Target, a DUF2255 family protein from Agrococcus: MTWQPDELAAVHGAKELEIITSRADGSLRKPVPIWHAAVDGELYVRSAYGPDSAWYRRTADAAFAHIKAGGVSADVTAEHLDEDDTVHDAIDAAMREKYGAWPESLATIVSPESRRVTLRLTPGI

Starting nanobody binder, numbered sequentially rather than by an antibody scheme: EVQLVESGGGLVQPGGSLRLSCAASGRGFEDYDVGWFRQAPGKGRELVASIDADDNETYYPDSVEGRFTISRDNAKRMVYLQMNSLRAEDTAVYYCAALNQYNPFRPLRYWGQGTQVTVSS

Predicted structure:
């Protein structure tokens, strides 16, 4: 499935996205507030803490998460974005536009290392 | 800000055990996920155990699953790594690390200085 434009605009406009992973028994973990950006109808997130952060590891392994942002709640599939994908330049630009008030955190999230821990989130079935 | 100090490393025979300790100081330690990482000569740091701040859920990669156990005591501001059935390939400098994944505006990870573990006959 793809994002509805109004839905994605509301998600992008939120300062943070809450990512929520499931335990093996189906219960939901505590929401983790993360940074996100919409680019060309797609939603992207990155791990500021690298590949070993719990939310990233769990989301990447499951290829699935729940999210809340901008009044939108959605189940999403998560797909790893290749670090050589040309869209990363646009993701960096969107992150700079959105998060310019926090330069230290922004520097981490737009670093070359962050390209290796980027997920595309798509509405799931 | 959190400061971390590891201890408990040493020389041990294969099949032996060690318990590493990570003493934390500074504000907000209870909000931090904590992981143990190791770095063998010529390799990058790898995660070997982590424990969540919110529910103490643990994670271990396959290489140490069943042999290593992480635990924490927030009242004492301590995190421990019990390492059993040690093998030569477990030889590394072990680091404690803390991060607050619930604050995306400060995505800093805090590291200890490391403690050497050597597994050798």
């Amino acid at each position: 499935m793809t994002w509805q434009p109004d839905e994605l605009a509301a998600v992008h406009g939120a300062k943070e996205l809450e990512i929520i992973t499931s335990r093996a028994d189906g219960s939901l973990r505590k929401p983790v507030p993360i940074w996100h950006a919409a680019v060309d109808g797609e939603l992207y997130v990155r791990s500021a803490y690298g590949p070993d952060s719990a939310w990233y590891r769990r989301t990447a392994d499951a290829a699935f998460a729940h999210i809340k942002a901008g009044g939108v709640s959605a189940d999403v599939t998560a797909e790893h974005l290749d670090e050589d994908d040309t869209v990363h330049d646009a993701i960096d630009a969107a992150m700079r536009e959105k998060y310019g008030a926090w330069p230290e955190s922004l520097a981490t999230i737009v670093s070359p290392e962050s390209r290796r821990v980027t997920l595309r989130l798509t509405p799931g079935i | 800000e959190v400061q971390l100090v590891e201890s408990g490393g040493g020389l041990v025979q294969p099949g032996g055990s060690l318990r590493l300790s990570c003493a934390a100081s500074g504000r907000g330690f209870e909000d931090y996920d904590v992981g143990w990482f190791r770095q063998a000569p010529g390799k990058g740091r790898e995660l070997v155990a982590s424990i969540d701040a919110d529910d103490n859920e643990t994670y271990y990669p396959d290489s140490v699953e069943g042999r290593f156990t992480i635990s924490r005591d927030n009242a004492k501001r301590m995190v421990y790594l019990q390492m059993n059935s040690l093998r030569a390939e477990d030889t590394a400098v072990y680091y404690c690390a803390a991060l607050n994944q619930y604050n995306p505006f400060r995505p800093l990870r805090y590291w200890g200085q490391g403690t050497q573990v050597t597994v050798s006959s």

All structures and binding outcomes here are computational estimates, and none has been measured.

## Step 1

Is Q101E + Y102R + F105Y predicted to improve on the starting design?

Prediction: Yes, and it becomes the running best. In the binder's CDR3, Tyr105 keeps phenylalanine's packing against target Lys15, Trp35 and Trp102, while its hydroxyl allows a hydrogen bond to target Glu16. Binder Glu101 adds hydrogen bonds to target Ser53 and the Ala54 backbone. These gains plausibly outweigh the packing lost at binder position 102.

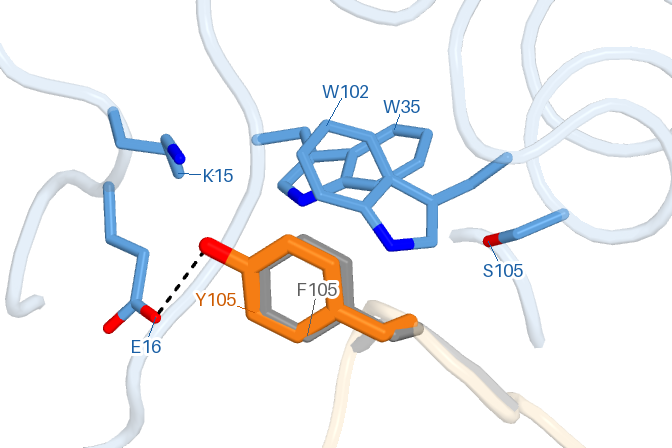
F105Y near target Lys15, Glu16, Trp35 and Trp102, with the old side chain gray, the new one orange and target residues blue. Dashes in these pictures mark polar contacts in a single prediction; a bond that most other predictions lack is treated as absent in the text.

## Step 2

Does Y59R + E101D strengthen or weaken the modelled association?

Prediction: Weakens it. In CDR2, binder Tyr59 lay against target Arg57. Its replacement pairs with target Asp61 but brings positive charge close to target Arg57 and Arg58, a likely cost. The shorter binder Asp101 loses the bond to the target's Ala54 backbone.

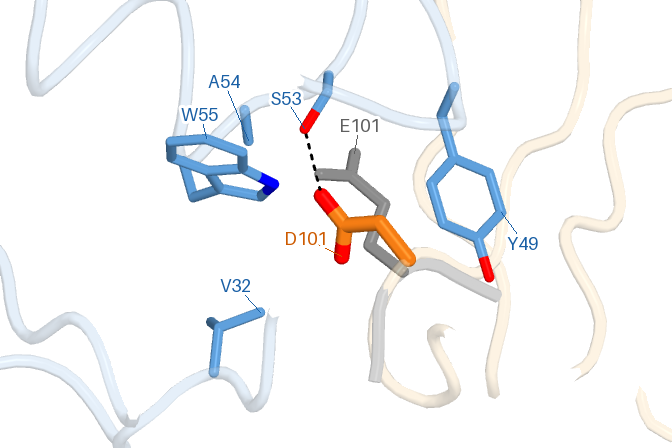
E101D with target Tyr49, Ser53, Ala54 and Trp55.

## Step 3

Is S50E + Y59S + R109F expected to enhance affinity, reduce it or leave it unchanged?

Prediction: Reduce it greatly. Binder Glu50 forms salt bridges with target Arg57 and Arg58, but binder Asp52 and Glu57 lose theirs to Arg58, suggesting competition. Binder Ser59 loses steady contact, and binder Phe109 lacks arginine's hydrogen bond to the target's Tyr49 backbone.

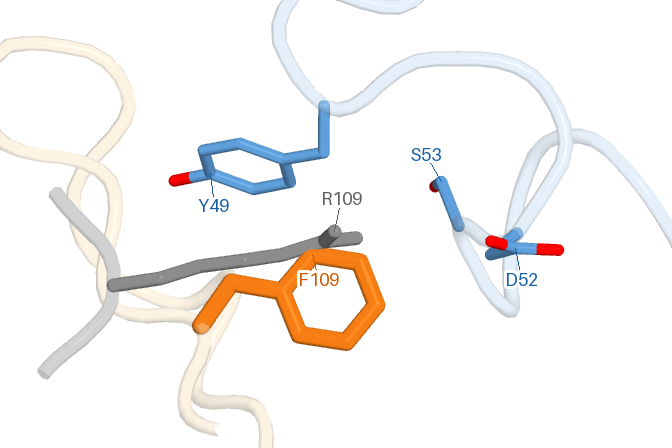
R109F with target Tyr49, Asp52 and Ser53.

## Step 4

How would you classify the predicted effect of D52Y + Y59N + E101D on affinity?

Prediction: Affinity-reducing. Binder Tyr52 trades a salt bridge with target Arg58 for packing, though neighboring binder acids take up that arginine. Binder Asn59 still meets target Arg57, and binder Asp101 retains the bonds to target Ser53 and Ala54. No single cause stands out.

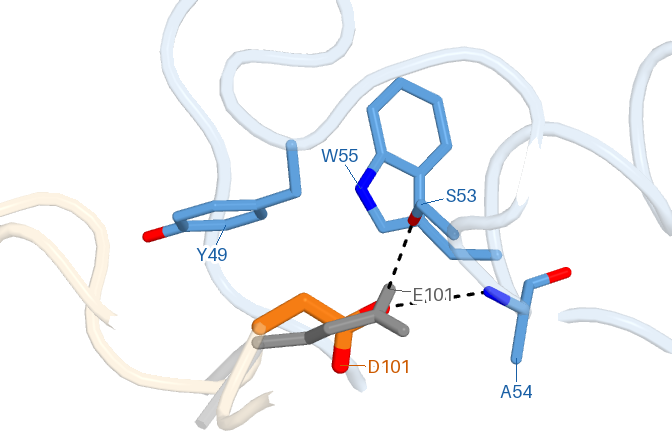
E101D beside target Tyr49, Ser53 and Ala54.

## Step 5

Is D55G + P104G + Y105L predicted to improve on the running best?

Prediction: No, it is a large step backward, with no reliable bound arrangement. The swaps remove the binder acid paired with target Arg23, the proline against target Pro33 and Trp35, and the tyrosine bonded to target Glu16. Glycine may also loosen both binder loops.

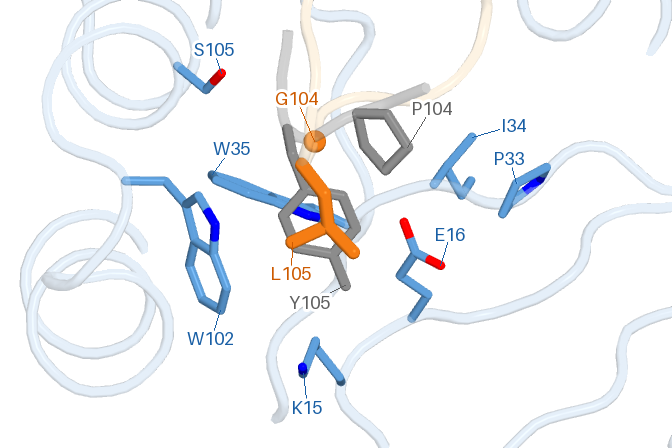
P104G + Y105L with target Glu16, Pro33, Trp35 and Trp102.

## Step 6

Does N100L + E101T strengthen or weaken the modelled association?

Prediction: Does neither, so the running best stays. Binder position 100 bonds to target Tyr49 through its backbone, which leucine preserves. Binder Thr101 loses glutamate's hydrogen bonds, perhaps offset by new links from binder Leu108 to target Tyr49 and binder Arg109 to target Asp52.

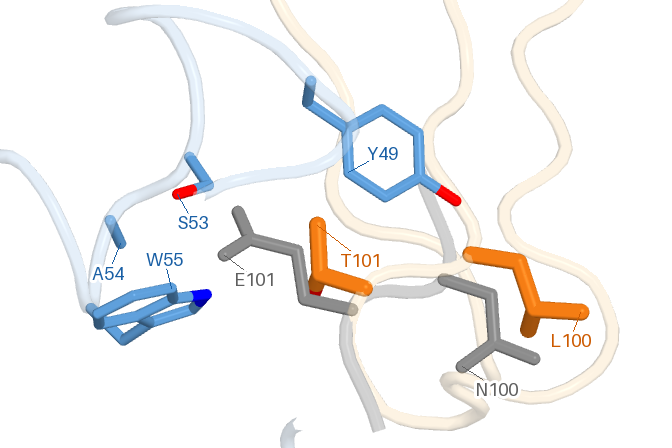
N100L + E101T with target Tyr49, Ser53 and Ala54.

## Step 7

Categorise R102Y + P104I + Y105I by its expected effect on affinity.

Prediction: Affinity-reducing. Binder Tyr102 regains packing on target Lys30 and Val32, and binder Ile104 still meets target Trp35. Binder Ile105, however, keeps only Trp102 of tyrosine's four target partners. A branched aliphatic side chain seems unable to span this patch.

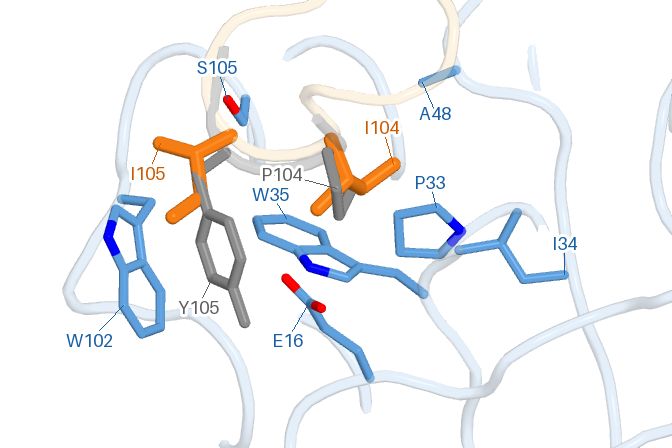
P104I + Y105I with target Glu16, Ile34, Trp35 and Trp102.

## Step 8

Is S50A + Y59N + E101F predicted to enhance affinity, reduce it or be neutral?

Prediction: Reduce it. Binder Phe101 rests on target Val32 and Tyr49 but cannot make glutamate's hydrogen bonds. Threonine lost those without a net cost in step 6, so the bulky ring or the smaller Asn59 against target Arg57 may matter. Binder position 50 remains peripheral.

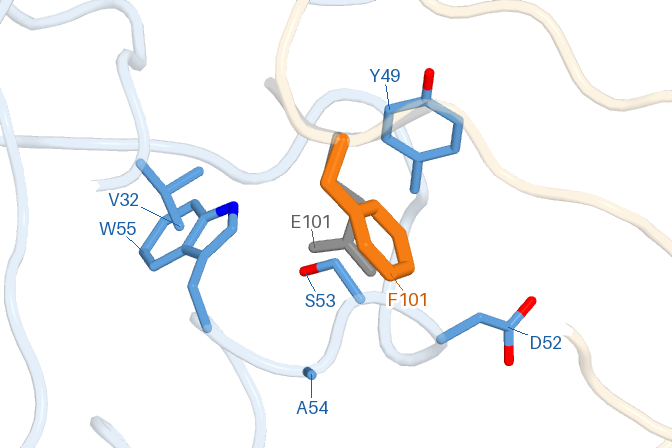
E101F with target Val32, Tyr49, Ser53 and Ala54.

## Step 9

Should N100P + R102M bind better than the running best, as modelled?

Prediction: No, a step backward. Binder Pro100 keeps the backbone bond to target Tyr49, and binder position 102 only grazes the target either way. Proline may restrict the loop: farther along it, binder Arg109 loses its bond to the target's Tyr49 backbone.

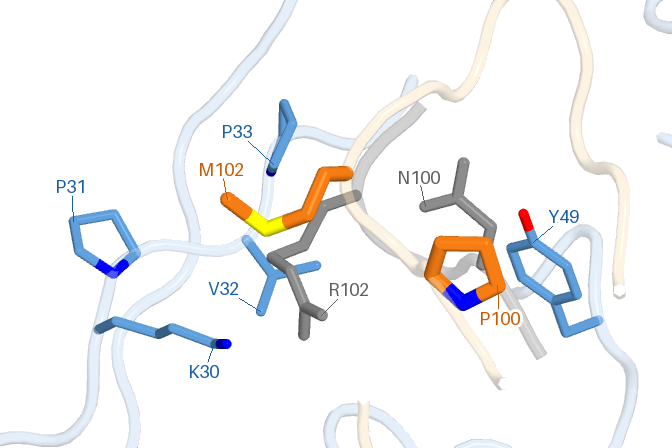
N100P + R102M with target Pro33 and Tyr49.

## Step 10

Does D54N + N100F + P104T strengthen or weaken predicted binding?

Prediction: Weakens it sharply. Binder Thr104 gives up proline's packing on target Pro33 and Trp35 and bonds to target Glu16, which binder Tyr105 releases. Binder Phe100 loses the link to target Tyr49, and uncharged binder Asn54 only brushes target Lys30.

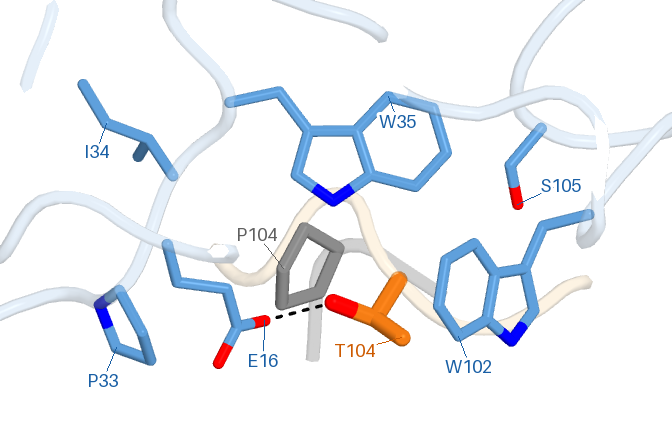
P104T with target Glu16, Pro33 and Trp35.

## Step 11

Categorise the expected effect of D52E + N103D + R109Y on affinity.

Prediction: Affinity-enhancing, giving a new running best. Binder Glu52 preserves the salt bridge to target Arg58, binder Asp103 stays at the fringe of target Tyr49, and binder Tyr109 both packs against Tyr49 and bonds to its backbone, as arginine did. These unchanged contacts do not explain the gain.

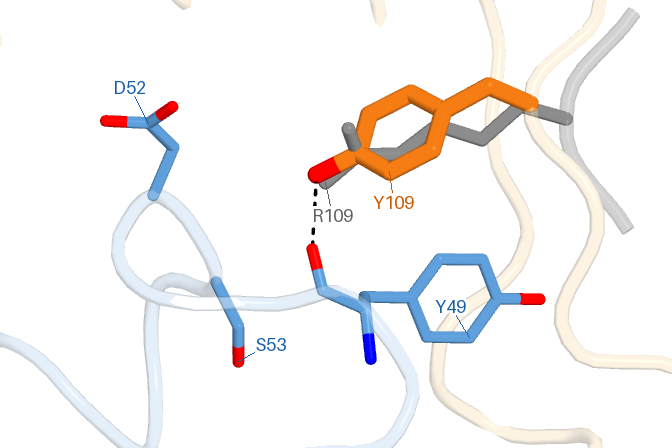
R109Y with target Tyr49, Asp52 and Ser53.

## Step 12

How would you classify N100W + P107R for predicted affinity?

Prediction: Strongly affinity-reducing. Binder Pro107 nestled among target Ala48, Tyr49, Ser105 and Thr108, whereas arginine retains only Tyr49. Binder Trp100 loses the backbone bond to that tyrosine. Both replacements may be too bulky, since binder Glu101 and Tyr109 also lose hydrogen bonds.

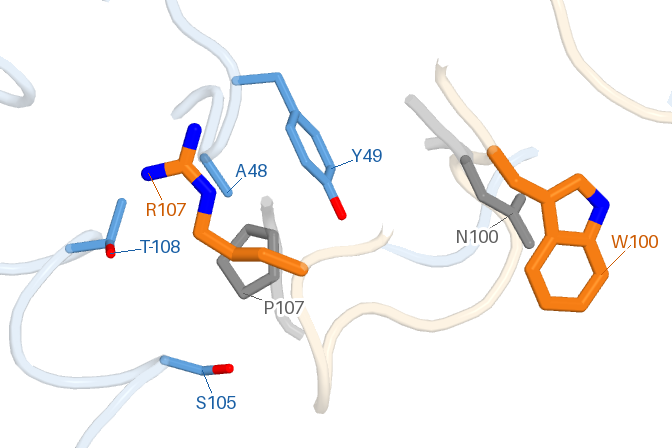
N100W + P107R with target Ala48, Tyr49, Ser105 and Thr108.

## Step 13

Is E101V + R102L + P104L predicted to improve on the running best?

Prediction: No, it falls far behind. Binder Val101 cannot bond to target Ser53 or Ala54. Binder Leu102 drops the bond that arginine now makes to the target's Pro31 backbone. Binder Leu104 keeps proline's contacts, though perhaps not its hold on the loop's shape.

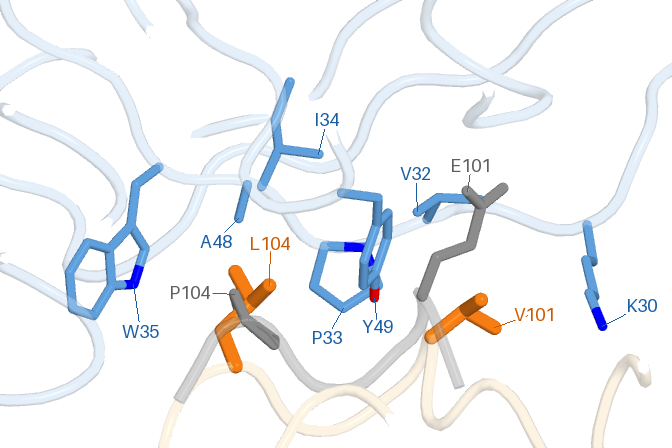
E101V + P104L with target Pro33, Ile34, Trp35 and Tyr49.

## Step 14

Does L99F + L108R strengthen or weaken the modelled association?

Prediction: Strengthens it, and both swaps carry forward. Binder Leu108 hardly reached the target, whereas arginine forms a salt bridge with Glu104 on a target helix. Binder Phe99 offers target Tyr49 an aromatic partner, and binder Asp103 gains a backbone bond to Tyr49. Either swap could contribute.

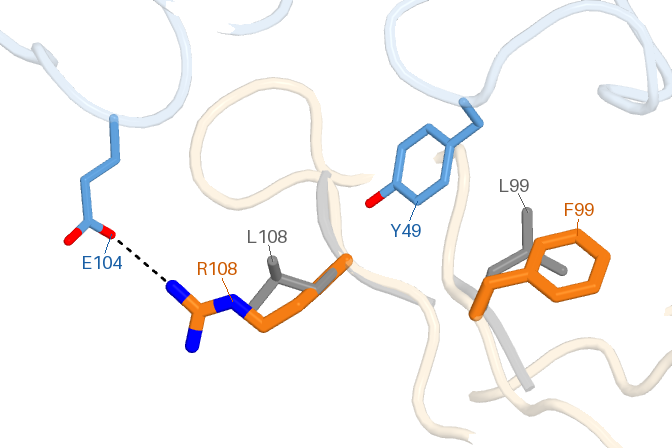
L99F + L108R with target Tyr49 and Glu104.

## Step 15

Is Y59F + Y105T expected to enhance affinity, reduce it or leave it unchanged?

Prediction: Reduce it greatly. Binder Phe59 still lies against target Arg57, so suspicion falls on binder Thr105. This small side chain touches target Trp102 but loses target Lys15, Glu16 and Trp35.

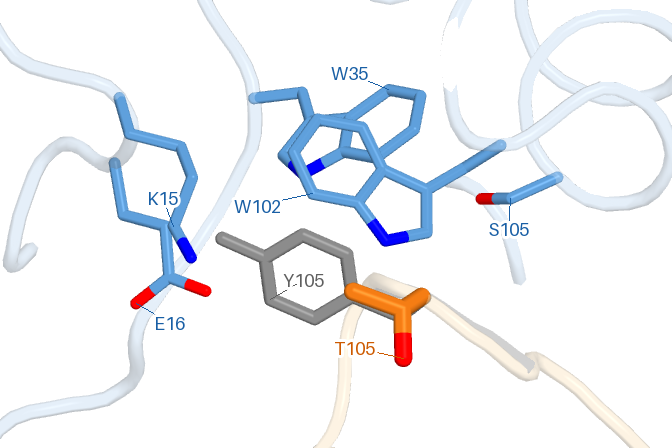
Y105T with target Lys15, Glu16, Trp35 and Trp102.

## Step 16

Classify D55S + Y105R + R106Y by its predicted effect on affinity.

Prediction: Affinity-reducing. Despite its charge, binder Arg105 does not pair with target Glu16 and meets only target Trp102. Binder Tyr106 also reaches Trp102, but that position's backbone bond to target Tyr49 disappears. Binder Ser55 forfeits the salt bridge to target Arg23.

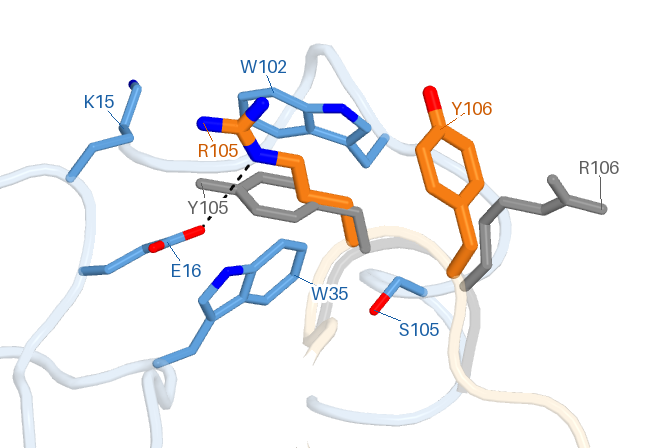
Y105R + R106Y with target Glu16, Trp35 and Trp102.

## Step 17

Is E52N + D55I + D103R predicted to improve on the running best?

Prediction: No, a step backward. Neutralizing binder positions 52 and 55 removes their salt bridges to target Arg58 and Arg23, the likeliest cause. Binder Arg103 keeps the backbone bond to target Tyr49 despite the reversed charge.

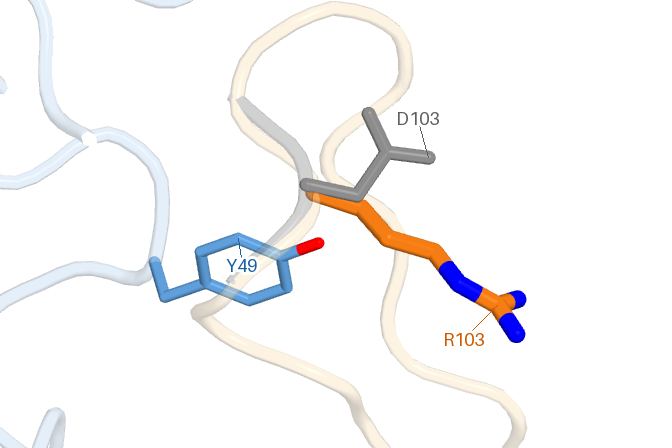
D103R with target Tyr49.

## Step 18

Does F99L + Y109Q strengthen or weaken predicted binding?

Prediction: Weakens it. Binder Leu99 and Gln109 both still touch target Tyr49, but two aromatic rings are gone, along with the hydrogen bonds from binder positions 103 and 109 to Tyr49. The flat rings may suit this tyrosine better.

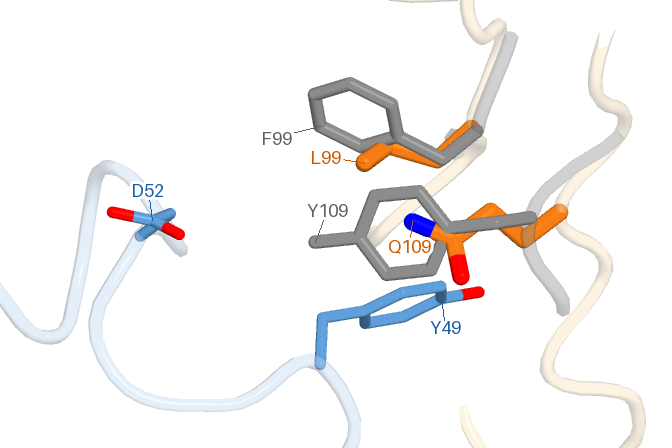
F99L + Y109Q with target Tyr49 and Asp52.

## What the predictions favor

The best design overall combines the swaps of steps 1, 11 and 14, and is predicted to bind far better than the start.

Final sequence: EVQLVESGGGLVQPGGSLRLSCAASGRGFEDYDVGWFRQAPGKGRELVASIEADDNETYYPDSVEGRFTISRDNAKRMVYLQMNSLRAEDTAVYYCAAFNERDPYRPRYYWGQGTQVTVSS

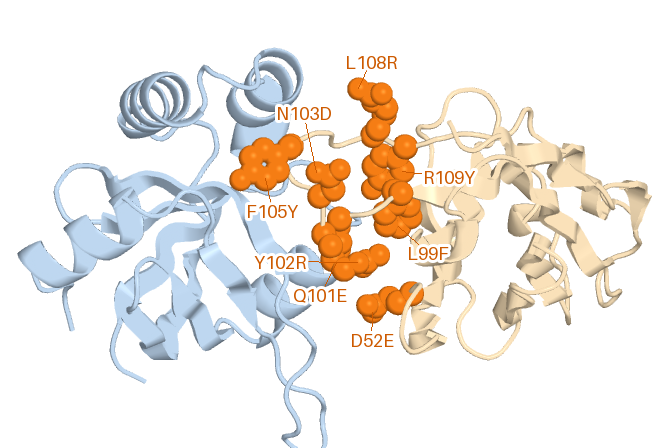
The final complex, with the target pale blue, the binder pale orange and changed side chains as orange spheres.

Because swaps always came in groups, individual preferences are inferences. In CDR3, the predictions favor binder Tyr105 spanning target Lys15, Glu16, Trp35 and Trp102, with compact prolines at binder positions 104 and 107. Around target Tyr49, they favor binder Phe99 and Tyr109 and intact backbone hydrogen bonds. Binder Arg108 suits target Glu104, while binder Glu101 suits target Ser53 and Ala54 but appears less essential.

In CDR2, they favor acids at binder positions 52, 54, 55 and 57, facing target Arg23, Arg29, Lys30 and Arg58, and binder Tyr59 against target Arg57.

They argue against neutralizing those acids or placing positive charge beside the target's arginines. In the binder's CDR3, they disfavor non-aromatic residues at 105, bulky rings at 100 and replacing either proline.